Client: The target is an LppP/LprE family lipoprotein from Mycobacteriaceae.

Target sequence: MSDAQGPGVEAADAAVAGLESLWGDPDLTWTAGQRGGSGDLTWVLAVIAQGTVSTPEHLLLFHRGVFVGTATEEPRPYTRVTDVTDDVVTVQYRWIIDEEPFAAPAGSGTVRYRVNVDGVTALDPPPWPPEHP

Starting minibinder: QRRKYIRKKLVNKVPQLFPLFDEYGDKFLKAAKSMSDEELEKKYKIFEEYAEKFKAAKNFSERKAIIEELMKLLMENR

Predicted complex (target, then binder):
């Protein structure tokens, strides 16, 4: 049995409960999904209970078990943690480029985030396309 | 060139309106592969209108109704 590390349940639940509802919609509430991390950096991926593969997700980041912020200001679809080393988490984001299925987006890029007592700092620019021209 | 521009605008818009409605998004994108430039431009204008309605919606029931109405318009045959 693989033992995924993560923040304590109480800290995770409190942080998830603090998230604004998706689109301000009271019917769309966050739940804790996958979790992990190692050493001082742990994380929880918050998901919408009614969500689909393309529904925005929120990556919650913890320093020594204390919630210090989210990876992005707004939730993002296709968010996946690929590595945690020391105080840096690496997150893969995906996006639709063309007419491919929502389950198989062709776009991919990563952002590294440094996580410490002062919060979350992006070390790379957003890899996804800019807003619609 | 015109077809590329219209398709790029649609691709940017579809994921913004269908993230809880993936099957509808998939269905439209598949149909869009064979649409003419004129039809694509017409559909994009409909997307723009419905994006504003979606932003103004107050709850999931309204969002669902907006998306269902949008799909009816997008998939309308002649």
């Amino acid at each position: 049995m693989s033992d995924a590390q993560g923040p304590g349940v109480e800290a995770a639940d409190a942080a998830v409960a603090g998230l604004e509802s998706l689109w301000g919609d009271p019917d769309l509430t966050w739940t804790a999904g996958q979790r992990g991390g190692s050493g001082d950096l742990t994380w929880v991926l918050a998901v919408i209970a009614q969500g689909t593969v393309s529904t925005p997700e929120h990556l919650l980041l913890f320093h020594r078990g204390v919630f210090v912020g989210t990876a992005t200001e707004e939730p993002r679809p296709y968010t996946r943690v690929t590595d945690v080393t020391d105080d840096v988490v690496t997150v893969q984001y995906r996006w639709i480029i063309d007419e491919e299925p929502f389950a198989a987006p062709a776009g991919s890029g990563t952002v590294r985030y440094r996580v410490n007592v002062d919060g979350v700092t992006a070390l790379d620019p957003p890899p996804w396309p800019p807003e619609h021209p | 060139q015109r077809r590329k521009y219209i398709r790029k605008k649609l691709v940017n818009k579809v994921p913004q309106l269908f993230p809880l409605f993936d099957e509808y998004g998939d269905k439209f994108l598949k149909a869009a592969k064979s649409m003419s430039d004129e039809e694509l431009e017409k559909k994009y204008k409909i997307f723009e209108e419905y994006a504003e309605k979606f932003k103004a919606a107050k709850n999931f029931s309204e969002r669902k109704a907006i998306i269902e109405e949008l799909m009816k318009l997008l998939m309308e045959n002649r």

Consultant: Every structure and outcome here is predicted, not measured.

Client: The first step swaps K to E at position 33 and R to E at position 63 of the binder. K33 touches target E99, while R63 rests against target W23 and forms a salt bridge with target D25. Tighter, looser, or the same?

Consultant: Much looser, by prediction, with no reliable placement on the target. Both swaps put negative charge beside an acidic target residue, so repulsion is a likely cause.

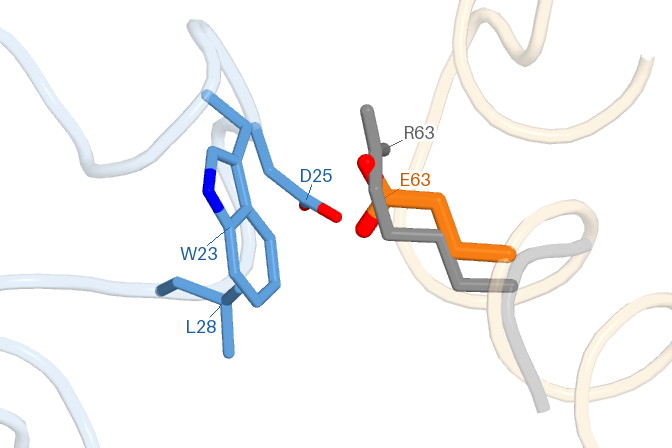
R to E at position 63, overlaid on the earlier pose, with the old side chain gray, the new one orange, and target W23, D25 and L28 blue. The close-ups each come from a single predicted structure, whose polar contacts are dashed; a bond that most other predictions lack is treated as absent in the text.

Client: Next come F to I at position 18 and P to E at position 19, in a binder loop. F18 touches target F102. P19 sits against target W23 and P56, with backbone hydrogen bonds to target T52, S54 and T55. Beneficial, detrimental, or neutral?

Consultant: Predicted to be strongly detrimental, and no clear binding mode emerges. Proline may shape the loop for those bonds, though losing the aromatic ring could also matter.

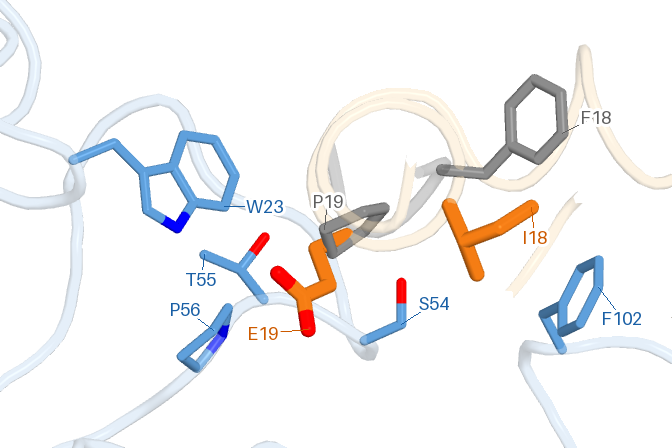
P to E at position 19 and F to I at position 18, with target W23, S54, T55, P56 and F102.

Client: In helix 1, take I to V at position 6 and R to M at position 7. I6 has no steady target contact, and R7 forms a salt bridge with target E99. Would this outcompete the running best?

Consultant: No, it is expected to lose badly, and its placement is uncertain. Methionine cannot form that salt bridge, which may be the larger cost.

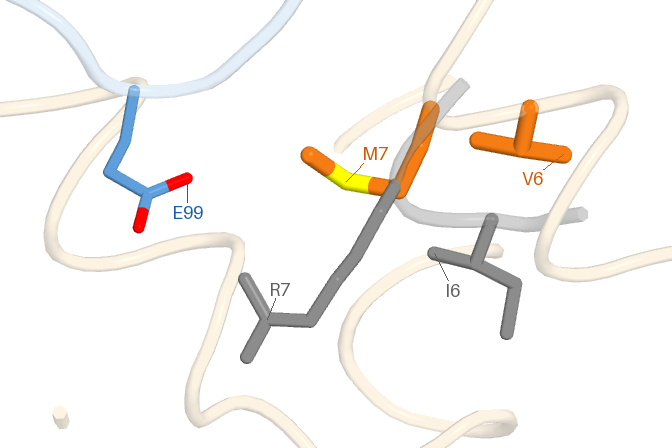
R to M at position 7 and I to V at position 6, with target E99.

Client: Consider L to F at position 20 and L to F at position 29. L20 touches target W23, L28 and T55, and L29 touches target E99 and F102. Should this bind worse than the running best?

Consultant: No, it is predicted to bind better, and it becomes the running best. F20 keeps leucine's partners and adds target L22, I48, Q50 and G51, while F29 adds target I96. The larger rings probably fill these partly hydrophobic patches better, outweighing binder D22's lost hydrogen bond to the backbone of target S54.

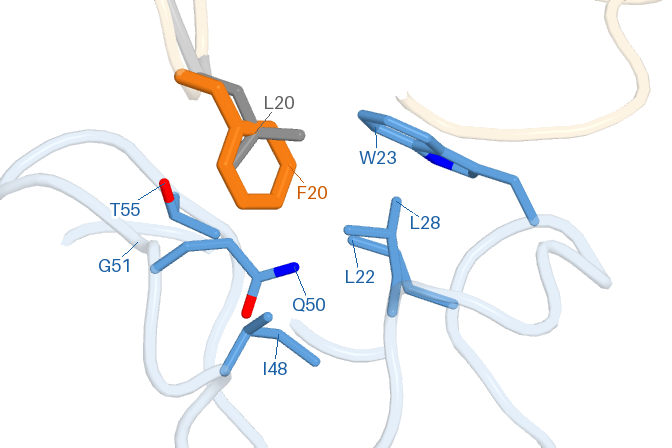
L to F at position 20, with target L22, W23, L28, I48, Q50, G51 and T55.

Client: In helix 2, what is the verdict on G to A at position 25 with D to G at position 26? G25 grazes target F102, while D26 lies against it and hydrogen-bonds to its backbone.

Consultant: Much looser in the prediction, with no dependable pose. Glycine removes the bonding side chain and may weaken the helix, while alanine may crowd a close approach.

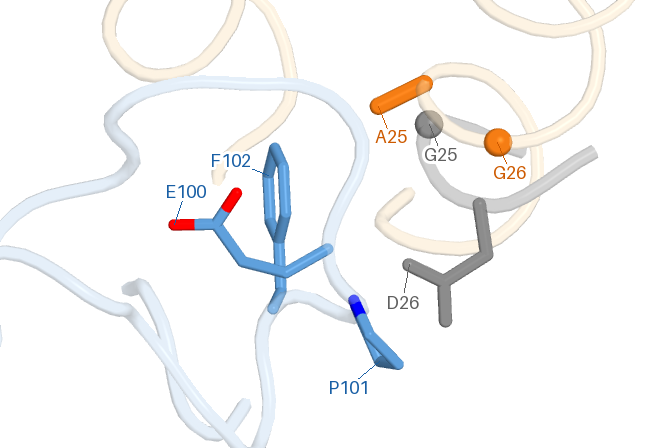
D to G at position 26 and G to A at position 25, with target E100, P101 and F102.

Client: Which label fits D to Y at position 22 with R to H at position 63? D22 hydrogen-bonds to target T52 and S54 and touches target F102. R63 meets target W23 and D25.

Consultant: Strongly detrimental, as modelled, and the complex is unresolved. Tyrosine may be too bulky here, and the shorter, mostly neutral histidine is unlikely to preserve arginine's salt bridge.

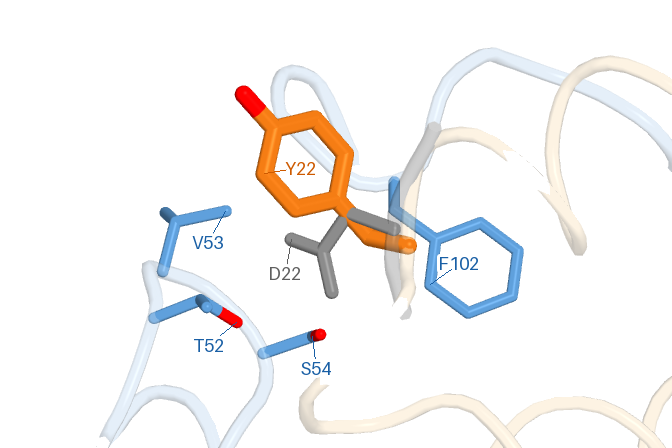
D to Y at position 22, with target T52, V53, S54 and F102.

Client: Now take N to H at position 12 and D to P at position 22. N12 touches target E131 and hydrogen-bonds to target H132, while D22 bonds to target T52 and S54. Would this beat the running best?

Consultant: Yes, the prediction says it plausibly would, and both swaps carry forward. P22 lies against target T52, V53 and F102, while H12 only brushes target P129, P130 and H132. Binder P19 gains packing against target T55, and binder K33 loses its packing against target E99. Proline may steady the start of helix 2 while offering a compact nonpolar surface, but neither swap is tested alone.

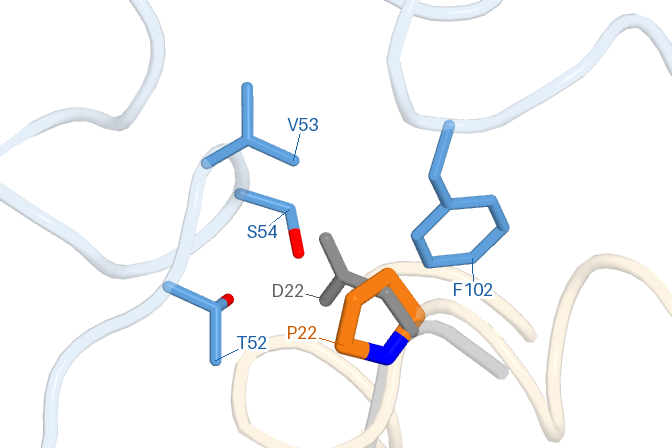
D to P at position 22, with target T52, V53, S54 and F102.

Client: Should F to L at position 18 with F to Y at position 60 bind worse? F18 touches target F102. F60 touches target D27, L28 and Q50, with backbone hydrogen bonds to target D25 and D27.

Consultant: No, predicted binding is about the same, so the running best stays. L18 still meets target F102, Y60 keeps all those contacts except target Q50, and binder D26 gains target P101. Both replacements seem similar enough to do the same jobs.

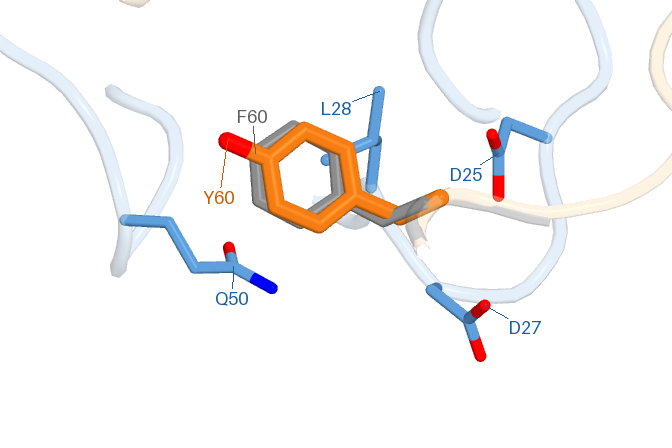
F to Y at position 60, with target D25, D27, L28 and Q50.

Client: The next step is G to K at position 25 and R to K at position 63. G25 skims target F102, and R63 contacts target W23 and D25. Tighter, looser, or unchanged?

Consultant: Computed to be far looser, without a trustworthy pose. Lysine keeps the charge at 63, so perhaps arginine's shape matters, or position 25 lacks room, or both.

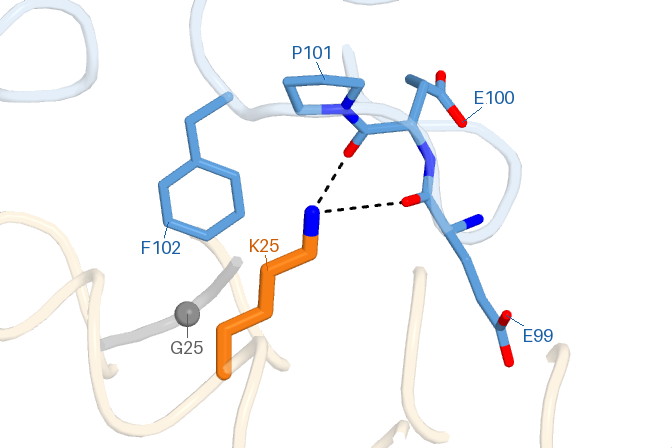
G to K at position 25, with target E99, E100, P101 and F102.

Client: How would you label F to Y at position 54 with S to I at position 61? F54 leans on target W23, and S61 just reaches target D27.

Consultant: Strongly detrimental, by prediction. Y54 still meets target W23, but I61 has no steady contact. Binder F60 loses its packing against target D27, and binder P19 trades packing for a backbone hydrogen bond at target T55. Burying the new hydroxyl might be costly, but these modest shifts don't explain so large a drop.

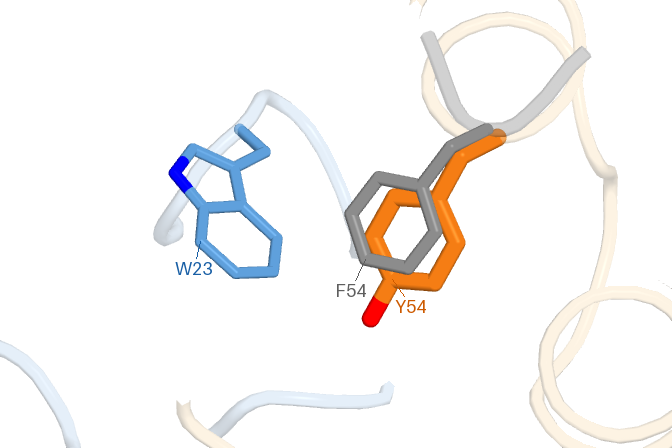
F to Y at position 54, with target W23.

Client: Would G to I at position 25 with D to N at position 26 outcompete the running best? G25 grazes target F102, and D26 bonds to that residue's backbone.

Consultant: No, it is expected to lose heavily, with no settled arrangement. Branched isoleucine may not fit where glycine sits, and the lost charge could contribute.

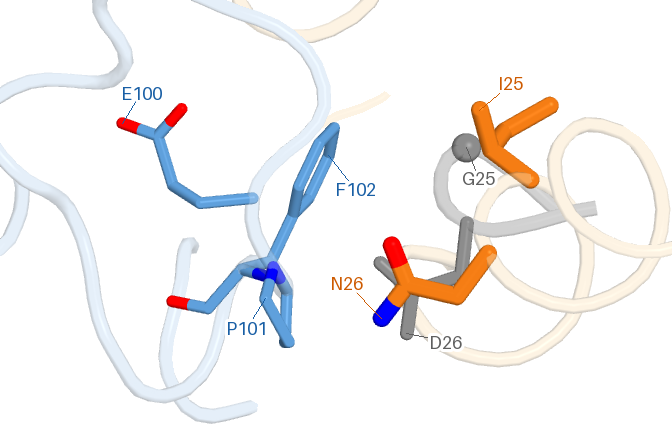
D to N at position 26 and G to I at position 25, with target E100, P101 and F102.

Client: Should we expect weaker binding from F to Y at position 18 with R to N at position 63? F18 touches target F102, and R63 meets target W23 and D25.

Consultant: Yes, far weaker in the prediction, and the new contacts are uncertain. Asparagine is short and uncharged, so a lost salt bridge is a likely cause, though tyrosine may share the blame.

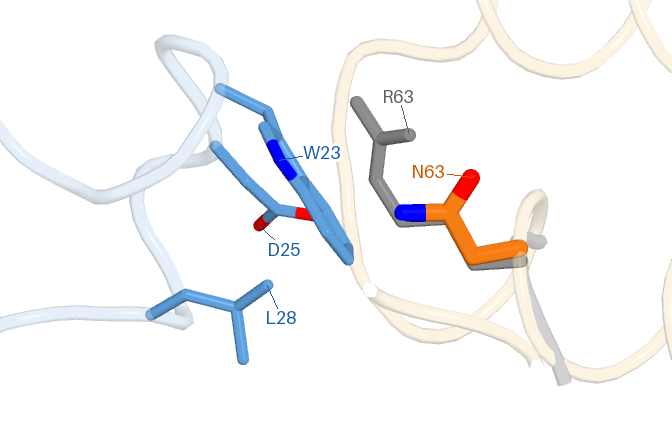
R to N at position 63, overlaid on the earlier pose, with target W23, D25 and L28.

Client: In helix 4, give a verdict on F to L at position 60 with R to Q at position 63. F60 lies against target D27, L28 and Q50, and R63 engages target W23 and D25.

Consultant: Much looser, as computed, with no convincing fit. Removing a ring and a charge together probably undermines the hold on this target loop.

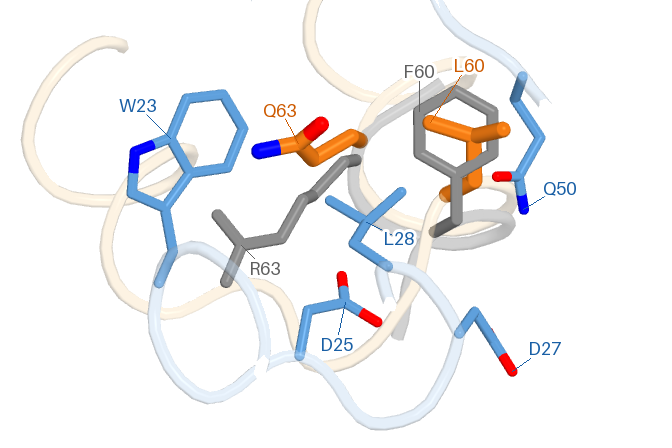
F to L at position 60 and R to Q at position 63, overlaid on the earlier pose, with target W23, D25, D27, L28 and Q50.

Client: Next are P to I at position 22 and N to H at position 59. P22 touches target T52, V53 and F102, and N59 brushes target D25 and D27. Beneficial, detrimental, or neutral?

Consultant: Predicted to be detrimental. I22 keeps target T52 and F102 but loses target V53, while H59 meets target P26. Binder K33 also loses a hydrogen bond to the backbone of target E99. Proline's compact ring may suit this helix start better.

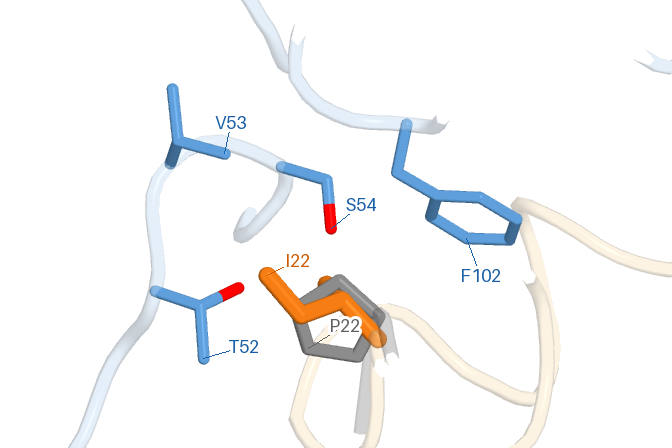
P to I at position 22, with target T52, V53, S54 and F102.

Client: Take K to R at position 8 and A to I at position 32. Neither old residue steadily contacts the target. Would this beat the running best?

Consultant: Yes, it is predicted to, and it becomes the running best. R8 makes no steady contact, and I32 only grazes target E99. Elsewhere, binder K9 gains target P133 and binder D26 gains target P101. The helices may settle differently, but the direct contacts explain little.

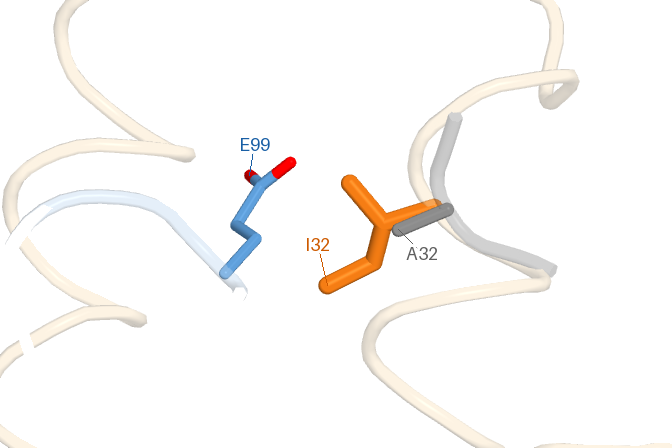
A to I at position 32, with target E99.

Client: Should K to L at position 33 with R to P at position 63 bind worse? K33 bonds to the backbone of target E99, and R63 contacts target W23 and D25.

Consultant: Yes, far worse as modelled, with no reliable placement. Neither new side chain can make the old polar interactions, and proline may also distort helix 4.

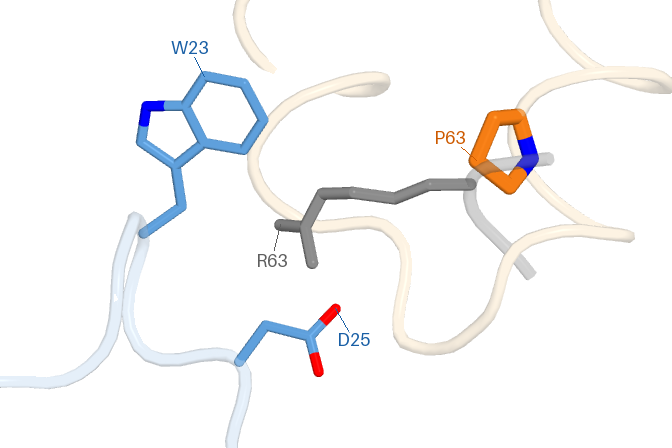
R to P at position 63, with target W23 and D25.

Client: What is the verdict on F to W at position 29 with F to L at position 60? F29 touches target I96, E99 and F102, and F60 rests against target D27 and L28.

Consultant: Much looser, by prediction. W29 gains a hydrogen bond to the backbone of target E100 but loses target I96. L60 keeps only target L28, losing the backbone bonds to target D25 and D27. Binder R7 and H12 gain polar contacts, but these apparently cannot offset a poorer fit at one or both swapped sites.

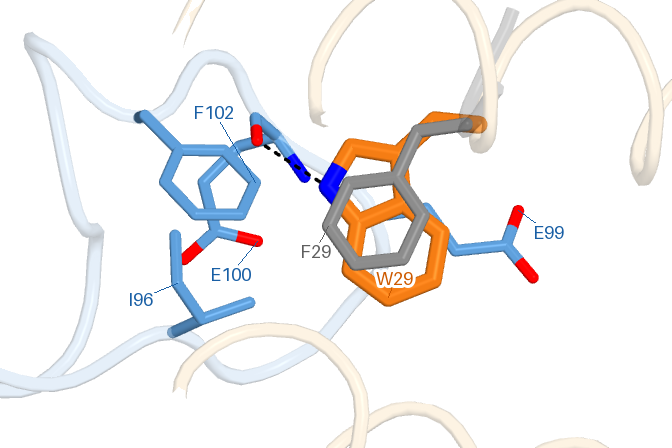
F to W at position 29, with target I96, E99, E100 and F102.

Client: Choose a label for V to A at position 14 with R to H at position 63. V14 sits against target F102, and R63 meets target W23 and D25.

Consultant: Strongly detrimental in the prediction. A14 hardly reaches target F102, and H63 keeps target W23 but loses the salt bridge to target D25. Contacts elsewhere shift both ways, so the two shortened side chains are the likeliest cause.

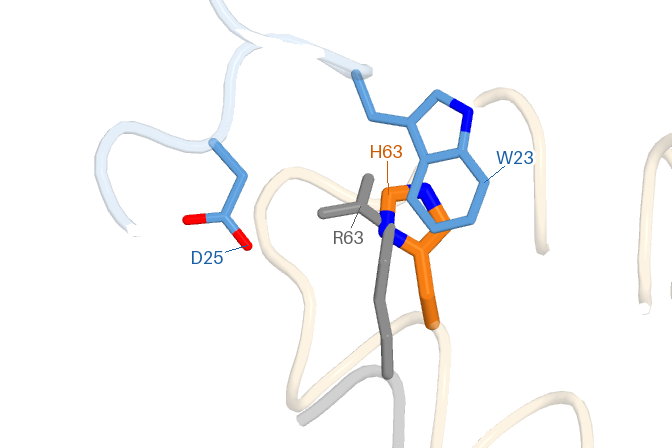
R to H at position 63, with target W23 and D25.

Client: Would K to R at position 4 with D to N at position 26 outcompete the running best? K4 has no steady target contact. D26 touches target P101 and bonds to the backbone of target F102.

Consultant: No, it is expected to lose. N26 keeps both contacts and R4 gains none, but binder K33 loses its bond to the backbone of target E99. Aspartate's charge may help organize this region, though the contacts leave the cause unclear.

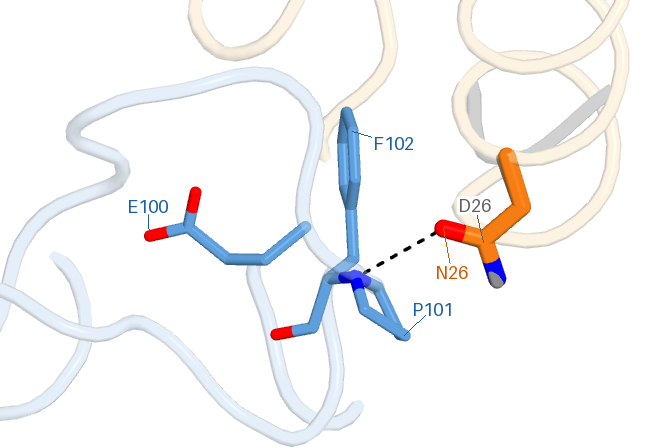
D to N at position 26, with target E100, P101 and F102.

Client: Which design comes out best overall?

Consultant: The one carrying R8, H12, F20, P22, F29 and I32. It is predicted to bind far better than the start, with a confidently modelled interface.

Its sequence is: QRRKYIRRKLVHKVPQLFPFFPEYGDKFFKAIKSMSDEELEKKYKIFEEYAEKFKAAKNFSERKAIIEELMKLLMENR

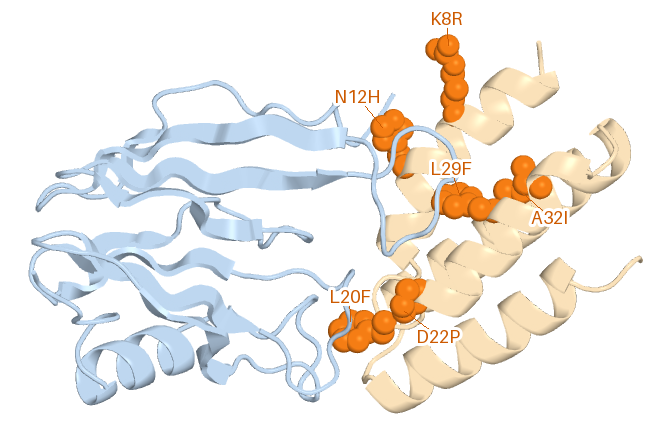
The final complex, with the target pale blue, the binder pale orange, and side chains that differ from the start as orange spheres.

Client: What does this target want from a binder?

Consultant: The predictions favor nonpolar packing against its loops, especially around target W23 and F102. On the binder, that means phenylalanine at 20, 29 and 54, proline at 19 and 22, and hydrophobic support from V11, V14, P15 and F18. Leucine at 18 appears tolerated, as does either phenylalanine or tyrosine at 60. Around that core, they favor binder R63 paired with target D25, binder R7 with target E99, and binder D26 and K33 bonding to the target's backbone.

They disfavor designs that replace R63, enlarge G25, put acids beside the target's acidic loops, or carry leucine at 60, tryptophan at 29 or tyrosine at 54. Because every step pairs two swaps, each preference for a single position remains an inference.